The binder covered a mostly helical surface of an aspartyl-phosphate phosphatase Spo0E family protein from Paenibacillus. Two helical stretches and the loop between them presented a hydrophobic patch, interspersed with charged and polar side chains.

Target sequence: MKNPSSPEAIQDQILILQMDLEELRSEMVRIGFEFGLRSKEVIEASQKLDIKINQHMTLKKQLHQCKKPTT

The binder was a 122-residue nanobody (VHH), which began as: QVQLVESGGGLVQAGGSLRLSCAASGSILGRALVGWYRQAPGKQRELVAVITGEDPTRYADSVEGRSTISSDNAKNTVYLQLSSLKPEDTAVYYCNAVPFSGRSSGKFSDYWGQGTQVTVSS

Folding the sequences together gives this model.
Amino acid sequence: MKNPSSPEAIQDQILILQMDLEELRSEMVRIGFEFGLRSKEVIEASQKLDIKINQHMTLKKQLHQCKKPTT
Amino acid sequence: QVQLVESGGGLVQAGGSLRLSCAASGSILGRALVGWYRQAPGKQRELVAVITGEDPTRYADSVEGRSTISSDNAKNTVYLQLSSLKPEDTAVYYCNAVPFSGRSSGKFSDYWGQGTQVTVSS
């Protein structure tokens, strides 16, 4: 059973979020090419992407702190 | 305000290669939708390649298989590598960046460079 603050749980969350980011980035380049870089579709997707990028950065910082040597 | 500067253009023989650079004066390209456009004399500007700060990427059919767009976010730079160049690739190449957190309430901010000329001789 995984503790949500354990390094293993954080790593799992990072992997899931990486998959979400890759999917959202793929969608953004597709809609950017089809509808234009300034389309409302791109703007909406970019807001979601920015939120997920911040979450990803936060989790990576948390994982780094968990991997620091104790003692 | 952020400025974009394209470079790396020039005169090259058909079959050759060039690497175009789009450098930003601020740290925006890792969190922006970046497109390379080109405009040949007497033609409409066309979108050539798109990246979102890192992979994945997308290309116009006319350059697919012959181009690579990439990002070096530490240098605030996006690149377009062109290979197997044809005279039809002759154009001014521009980069355009639309930051992810652009204003959504009816105003948009994006940035354009002044362009870099690519000339492919046969």

All structures and outcomes here were computed rather than measured, so experiments might disagree. Numbering runs sequentially along each chain, not by an antibody scheme. Each design was made from the best one so far, called the template.

## Design 1: p.Phe108Leu

The predicted verdict on p.Phe108Leu was a roughly equivalent binder, and the template was unchanged. In CDR3, Phe108 had rested against target Ile43, whereas the smaller leucine found no lasting partner. That contact therefore appeared to contribute little in this setting.

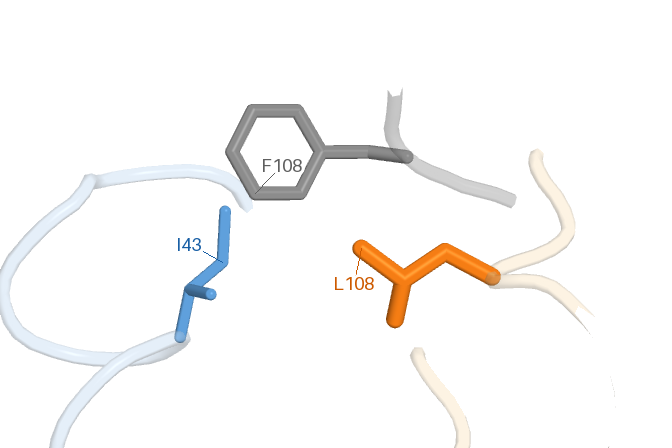
Close-up of p.Phe108Leu near target Ile43, the old binder overlaid on the new pose, with the old side chain gray, the new one orange and target residues blue. Dashes in these pictures mark polar contacts in a single prediction; the discussion ignores those that don't recur across predictions.

## Design 2: p.Asp55Gly

For p.Asp55Gly, predicted affinity stayed about level with the template, and the replacement was not kept. Aspartate and glycine at this CDR2 position both only grazed target Arg25. Binder Thr52 lost a hydrogen bond to that arginine, apparently at little cost.

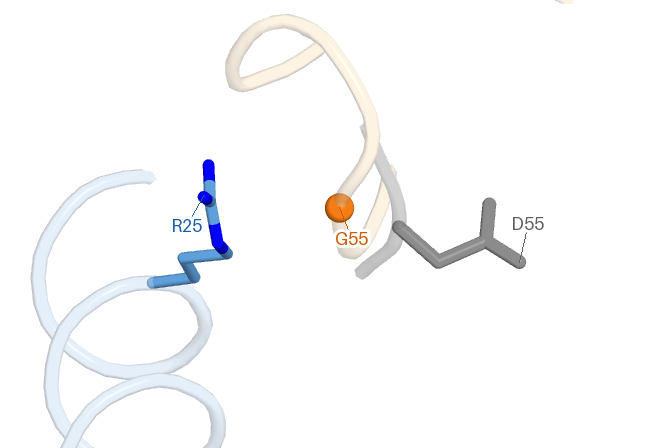
The site of p.Asp55Gly beside target Arg25.

## Design 3: p.Phe100Leu

The replacement p.Phe100Leu seemed to hurt predicted binding and was dropped. Phe100 in CDR3 had lain across target Met28, Ser46, Leu49, Asp50 and Ile53, with a backbone hydrogen bond to Ser46. The variant could not be placed reliably on the target. Leucine is also hydrophobic, but probably could not span both helices as the broad aromatic ring had.

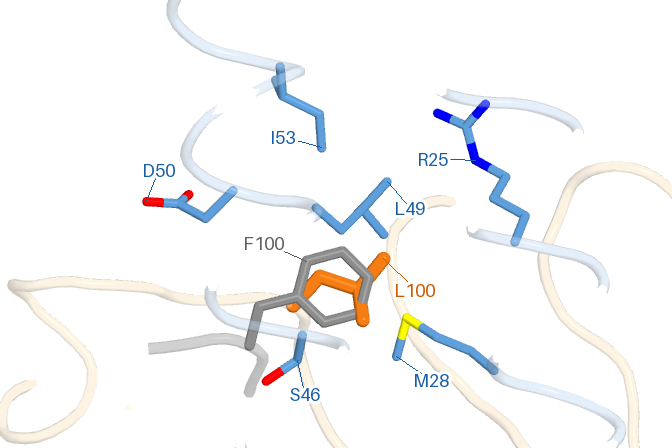
The site of p.Phe100Leu among target Arg25, Met28, Ser46, Leu49, Asp50 and Ile53.

## Design 4: p.Leu33Tyr, p.Thr52Lys, p.Phe100Met, p.Phe108His

Taken together, p.Leu33Tyr, p.Thr52Lys, p.Phe100Met and p.Phe108His gave a design expected to bind far less tightly than the template, which was retained. Leu33 in CDR1 had touched target Met28, Leu37 and Val42, and Thr52 in CDR2 had hydrogen-bonded to target Arg25. No dependable arrangement emerged for the variant. Tyrosine may have crowded the patch, lysine may have repelled the arginine, or the packing of the CDR3 phenylalanines may have been missed. These effects could not be separated.

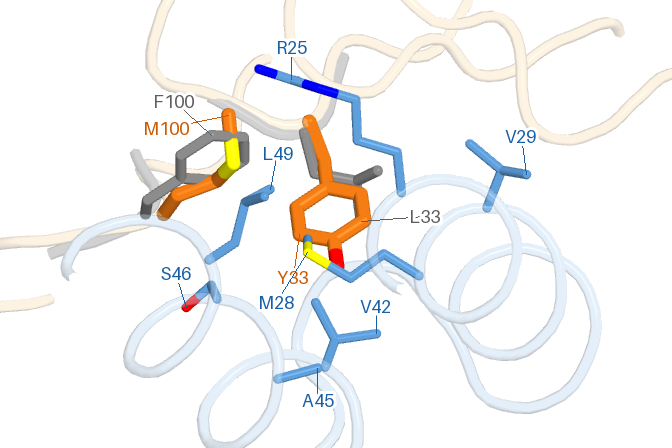
The replacements p.Phe100Met and p.Leu33Tyr, overlaid on the earlier pose, near target Met28, Val29, Val42, Ser46 and Leu49.

## Design 5: p.Pro56Ala

As far as predicted binding went, p.Pro56Ala was beneficial, and this design became the template. Pro56 in CDR2 had contacted target Arg25 and Ser26, while alanine kept only Arg25. Elsewhere, binder Val50 reached target Leu37, binder Phe108 met target Arg38, and the backbone of binder Ser101 hydrogen-bonded to target Ser46. Binder Thr52 lost a hydrogen bond to target Arg25. Removing the rigid proline may have let the whole binder settle more favorably.

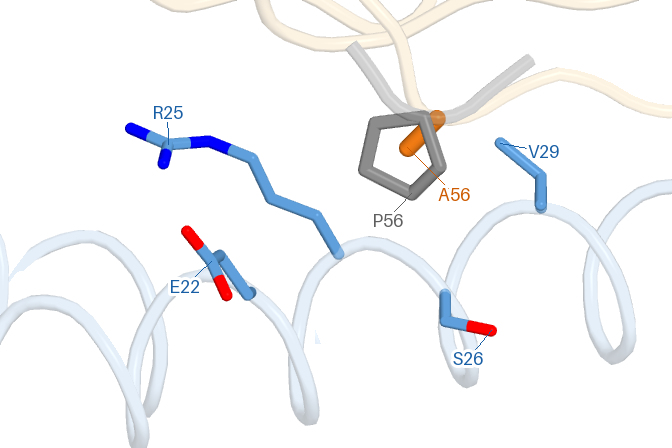
The site of p.Pro56Ala with target Glu22, Arg25, Ser26 and Val29.

## Design 6: p.Ser101Pro

With p.Ser101Pro present, the binder's grip was predicted to hold about steady, and the template stood. Proline has no backbone amide hydrogen to donate, and the hydrogen bond from this CDR3 position to target Ser46 gave way to faint contact with Ser46 and Gln47. The recently gained bond thus seemed dispensable.

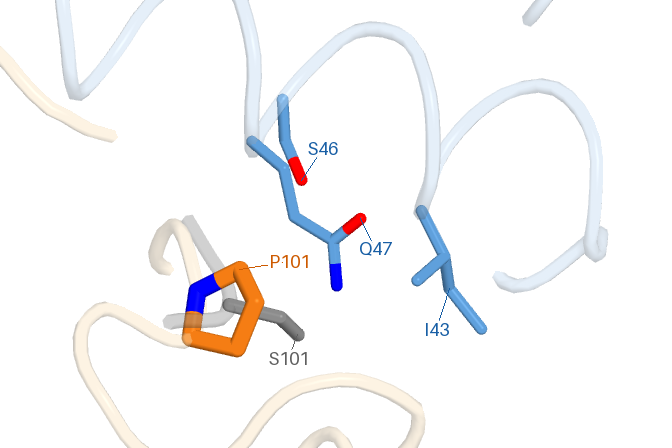
The site of p.Ser101Pro near target Ile43, Ser46 and Gln47.

## Design 7: p.Val50Met

The computed verdict on p.Val50Met was a comparable binder, so valine stayed. At this CDR2 position, the longer methionine preserved contact with target Val29, Phe33 and Leu37 and added Gly32. However, binder Leu33 left target Val42, binder Phe108 left target Ile43, and binder Asp110 lost its salt bridge to target Arg38. The gain and losses plausibly cancelled.

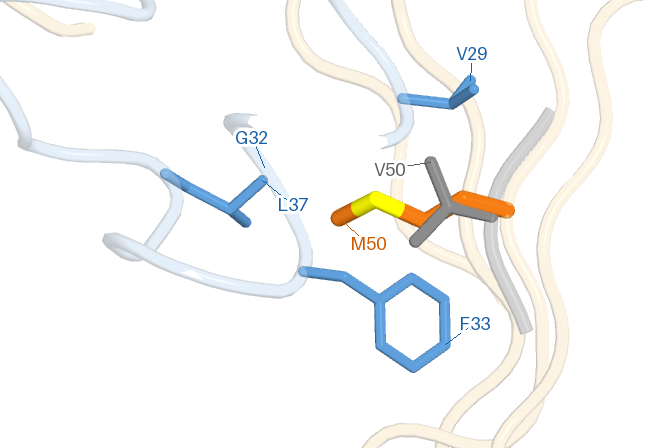
The site of p.Val50Met against target Val29, Gly32, Phe33 and Leu37.

## Design 8: p.Arg31His, p.Ala56Thr, p.Phe100His, p.Phe108Ser

For the combination of p.Arg31His, p.Ala56Thr, p.Phe100His and p.Phe108Ser, predicted affinity fell sharply, and none was kept. Arg31 in CDR1 had formed a salt bridge with target Asp50 and also engaged Ile53 and Asn54. The variant's position on the target was uncertain. Histidine, being mostly neutral, would replace that charge poorly, and polar residues at binder positions 100 and 108 would offer less hydrophobic packing, but no single replacement could be blamed.

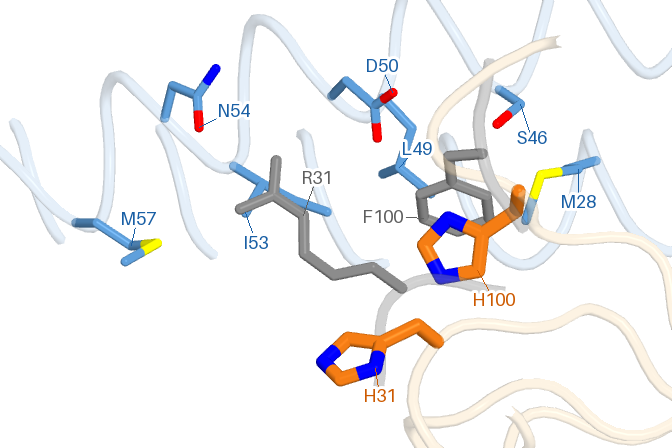
The replacements p.Phe100His and p.Arg31His near target Met28, Leu49, Asp50, Ile53 and Asn54.

## Design 9: p.Arg31Val, p.Leu33Gln, p.Val50Tyr, p.Val98Thr

The set p.Arg31Val, p.Leu33Gln, p.Val50Tyr and p.Val98Thr seemed to hurt modelled binding severely and was discarded. Binder Leu33, Val50 and Val98 had converged from the three CDRs on target Leu37. With no trustworthy structure for the variant, the explanation remained tentative. Glutamine and threonine brought polar groups into a hydrophobic cluster and tyrosine added bulk, while valine removed the charge facing target Asp50.

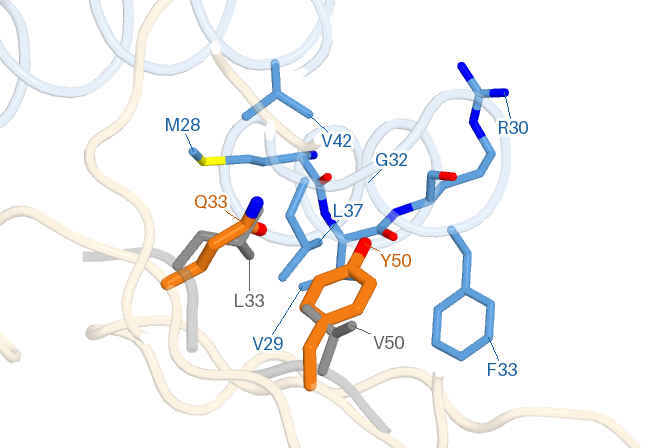
The replacements p.Val50Tyr and p.Leu33Gln, overlaid on the earlier pose, with target Met28, Val29, Phe33, Leu37 and Val42.

## Design 10: p.Arg31Tyr

Taken alone, p.Arg31Tyr gave a design expected to bind less tightly than the template, so arginine remained. Its salt bridge to target Asp50 and hydrogen bonds to Asn54 and the Asp50 backbone disappeared, and tyrosine merely brushed target Ile53 and Met57. Binder Arg103 picked up a salt bridge to target Asp50, but apparently did not make up the difference.

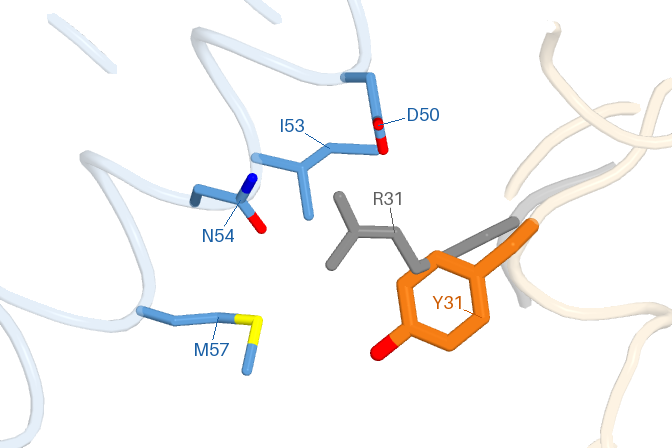
The site of p.Arg31Tyr beside target Asp50, Ile53, Asn54 and Met57.

## Design 11: p.Arg58Tyr

In terms of computed binding, p.Arg58Tyr was beneficial, and it joined Ala56 in the template. Both side chains at this CDR2 position lay against target Val29, Arg30 and Phe33. Tyrosine may have suited them better by offering an aromatic face and removing a positive charge beside target Arg30. Target Arg38 also gained hydrogen bonds with binder Asn96 and the Ser109 backbone, plus contact with binder Val98, although binder Phe108 slipped off target Ile43.

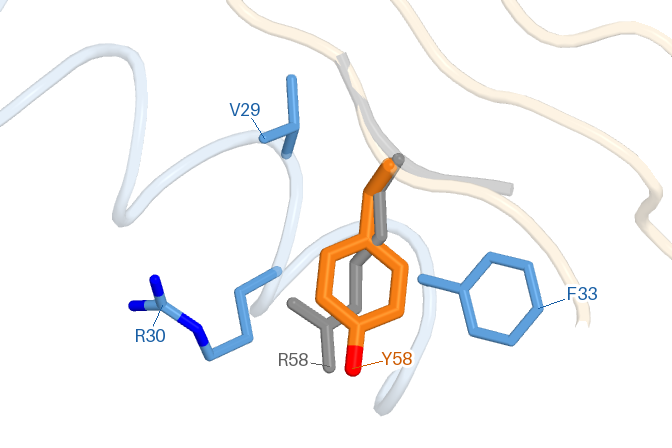
The site of p.Arg58Tyr against target Val29, Arg30 and Phe33.

## Design 12: p.Gly102Ser

Once p.Gly102Ser was present, the binder's hold was predicted to loosen, and glycine was retained. Gly102 in CDR3 had only skimmed target Asp50, and serine made no stable contact. Binder Val98 also parted from target Arg38. These small changes did not readily explain the result, though glycine may have allowed a loop shape that serine disfavored.

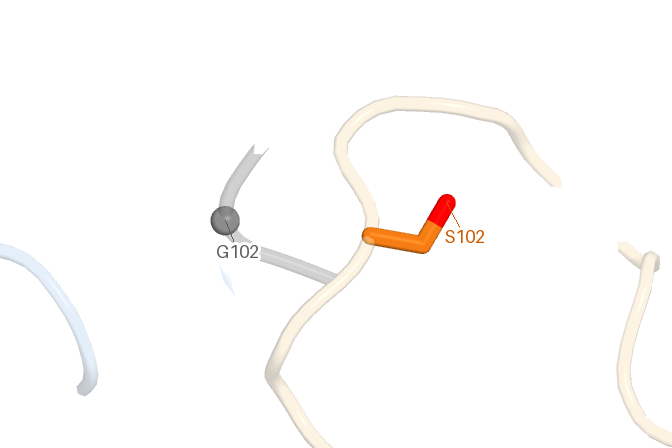
The site of p.Gly102Ser, with the old binder overlaid on the new pose.

## Design 13: p.Arg31Ser, p.Leu33Phe, p.Ser101Thr, p.Asp110Glu

The predicted verdict on p.Arg31Ser, p.Leu33Phe, p.Ser101Thr and p.Asp110Glu together was a greatly impaired binder, and the template stood. No convincing placement was found. Binder Ser101 and Asp110 had been only lightly engaged, which cast suspicion, without proof, on the CDR1 replacements. Serine could not reproduce the salt bridge to target Asp50, and phenylalanine may have overfilled leucine's space among target Met28, Val29, Leu37 and Val42.

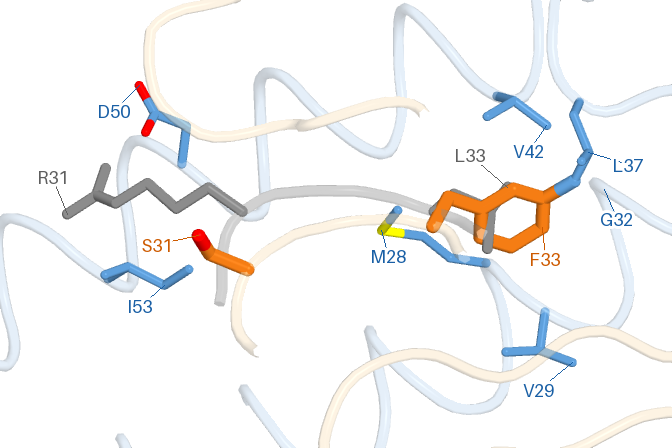
The replacements p.Leu33Phe and p.Arg31Ser with target Met28, Val29, Leu37, Val42, Asp50 and Ile53.

## Design 14: p.Thr52Phe, p.Asp55Thr, p.Ser101Pro, p.Phe108Leu

For the design carrying p.Thr52Phe, p.Asp55Thr, p.Ser101Pro and p.Phe108Leu, predicted affinity rose, and all four entered the template. Binder Thr52 had touched target Arg25 and Val29, whereas phenylalanine reached Arg25, Met28 and Leu49, bridging the helices. Binder position 55 stayed out of steady contact. Binder Pro101 settled against target Ser46, and Leu108, unlike the disengaged phenylalanine, met target Arg38 and Ile43 and made a backbone hydrogen bond to Arg38.

Binder Asp110 also closed on target Arg38, while binder Arg31 gave up target Asp50, Ile53 and Asn54. The new ring was an appealing explanation, since the CDR3 replacements had each been about neutral on earlier templates, but it was never tested alone.

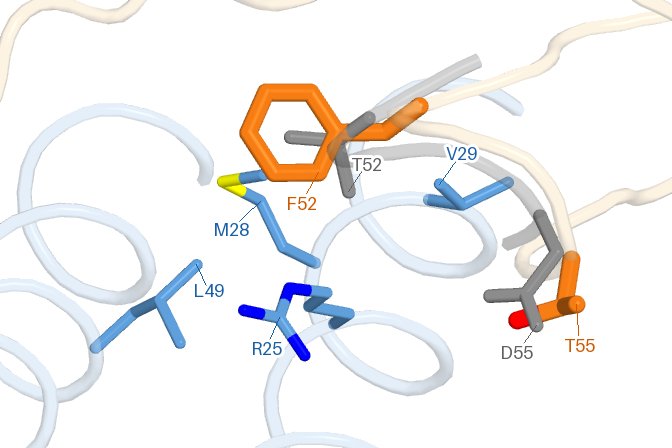
The replacements p.Thr52Phe and p.Asp55Thr with target Arg25, Met28, Val29 and Leu49.

## Design 15: p.Phe100Leu

On this template, p.Phe100Leu seemed to hurt predicted binding and was not adopted. Leucine kept target Met28 but lost Ser46, Leu49, Asp50 and Ile53. Further along CDR3, Pro101 left target Ser46 and Leu108 left target Arg38. New contacts from binder Leu33 and Asn96 apparently did not compensate, suggesting that the ring had helped to seat the loop.

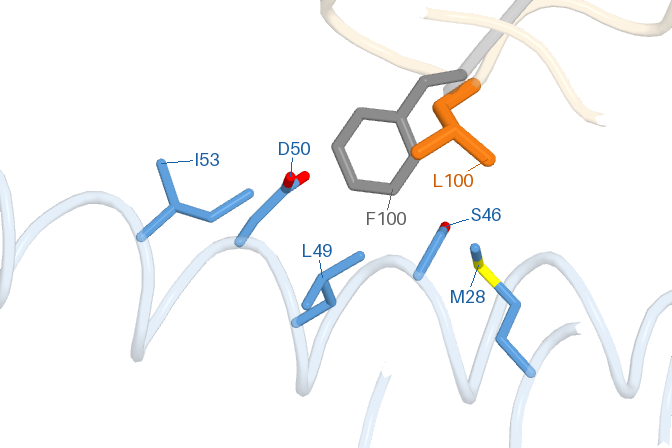
The site of p.Phe100Leu with target Met28, Ser46, Leu49, Asp50 and Ile53.

## Design 16: p.Phe100Met

By itself, p.Phe100Met gave a design expected to bind less tightly, so phenylalanine stayed. Methionine reached target Met28, Ser46 and Leu49 but missed Asp50 and Ile53, and binder Pro101 and Leu108 lost the same contacts as in the preceding design. A long, flexible side chain seemed no substitute for a flat ring.

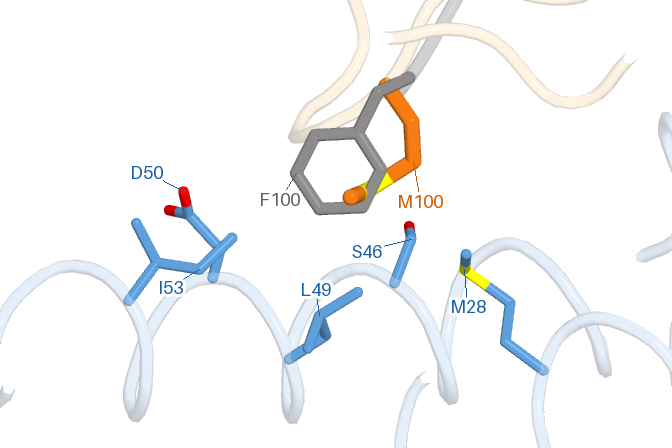
The site of p.Phe100Met with target Met28, Ser46, Leu49, Asp50 and Ile53.

## Design 17: p.Phe52Leu, p.Tyr58Glu, p.Arg103Gly, p.Leu108Glu

As far as modelled binding went, p.Phe52Leu, p.Tyr58Glu, p.Arg103Gly and p.Leu108Glu were jointly very detrimental and were dropped. In CDR2, Leu52 fell short of target Leu49, and Glu58 kept target Phe33 but not Arg30. In CDR3, Gly103 forfeited the salt bridge to target Asp50, and Glu108 lost hold of target Arg38 and Ile43. Neither glutamate paired with the nearby target arginine, hinting that packing mattered more there than opposite charge, though the individual costs were unknown.

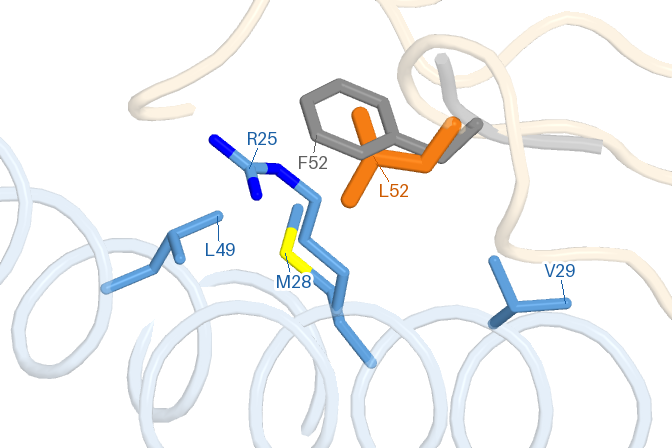
The site of p.Phe52Leu near target Arg25, Met28, Val29 and Leu49.

## Design 18: p.Val98Pro

With p.Val98Pro in place, the binder's hold was predicted to loosen greatly, and valine was kept. Proline touched target Leu37 and Arg38 just as valine had, but binder Phe100 came away from target Leu49, Asp50 and Ile53. Proline's constrained backbone probably redirected CDR3 and displaced the ring, outweighing new hydrophobic contacts from binder Leu33 and Tyr58.

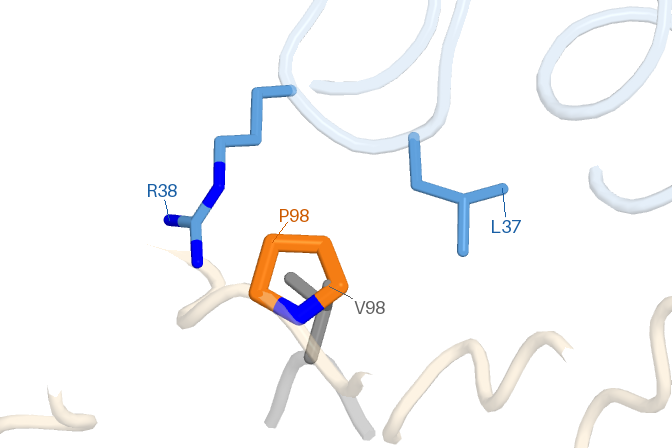
The site of p.Val98Pro beside target Leu37 and Arg38.

## The resulting binder

Design 14 was the best overall, with a confidently modelled interface and predicted binding far better than at the start. It carried p.Thr52Phe, p.Asp55Thr, p.Pro56Ala, p.Arg58Tyr, p.Ser101Pro and p.Phe108Leu.

Final sequence: QVQLVESGGGLVQAGGSLRLSCAASGSILGRALVGWYRQAPGKQRELVAVIFGETATYYADSVEGRSTISSDNAKNTVYLQLSSLKPEDTAVYYCNAVPFPGRSSGKLSDYWGQGTQVTVSS

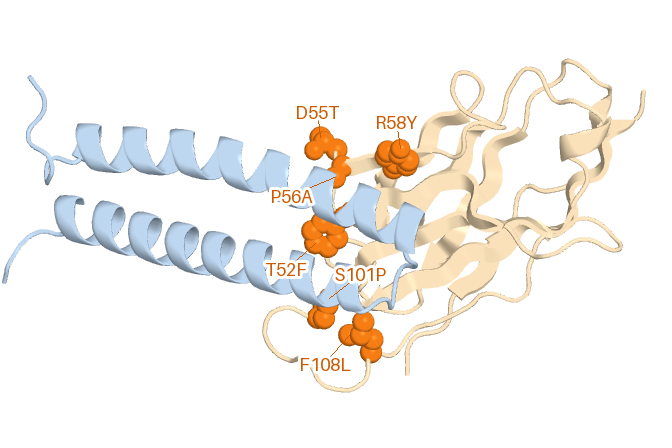
The whole final complex, with the target pale blue, the binder pale orange and side chains that differ from the start as orange spheres.

## What the target wanted from a binder

The predictions favored broad hydrophobic packing across both helices. The clearest preference was for phenylalanine at binder position 100, stretching from target Met28 to Ile53. Tyrosine at binder position 58, against target Arg30 and Phe33, and alanine at 56 each helped individually. Binder Phe52, Pro101 and Leu108 were favored only as part of a group. Aliphatic residues at binder positions 33, 50 and 98 covered the patch around target Met28, Val29 and Leu37, while framework Leu47 and Ala60 met target Phe33.

At the edges, the favored design paired binder Arg103 with target Asp50, a role first held by binder Arg31, and binder Asp110 with target Arg38. The predictions argued against leucine or methionine at binder position 100, and against combinations that put polar or bulky groups into the aliphatic cluster. They also disfavored proline at 98 and serine at 102, which probably disturbed the shape of CDR3.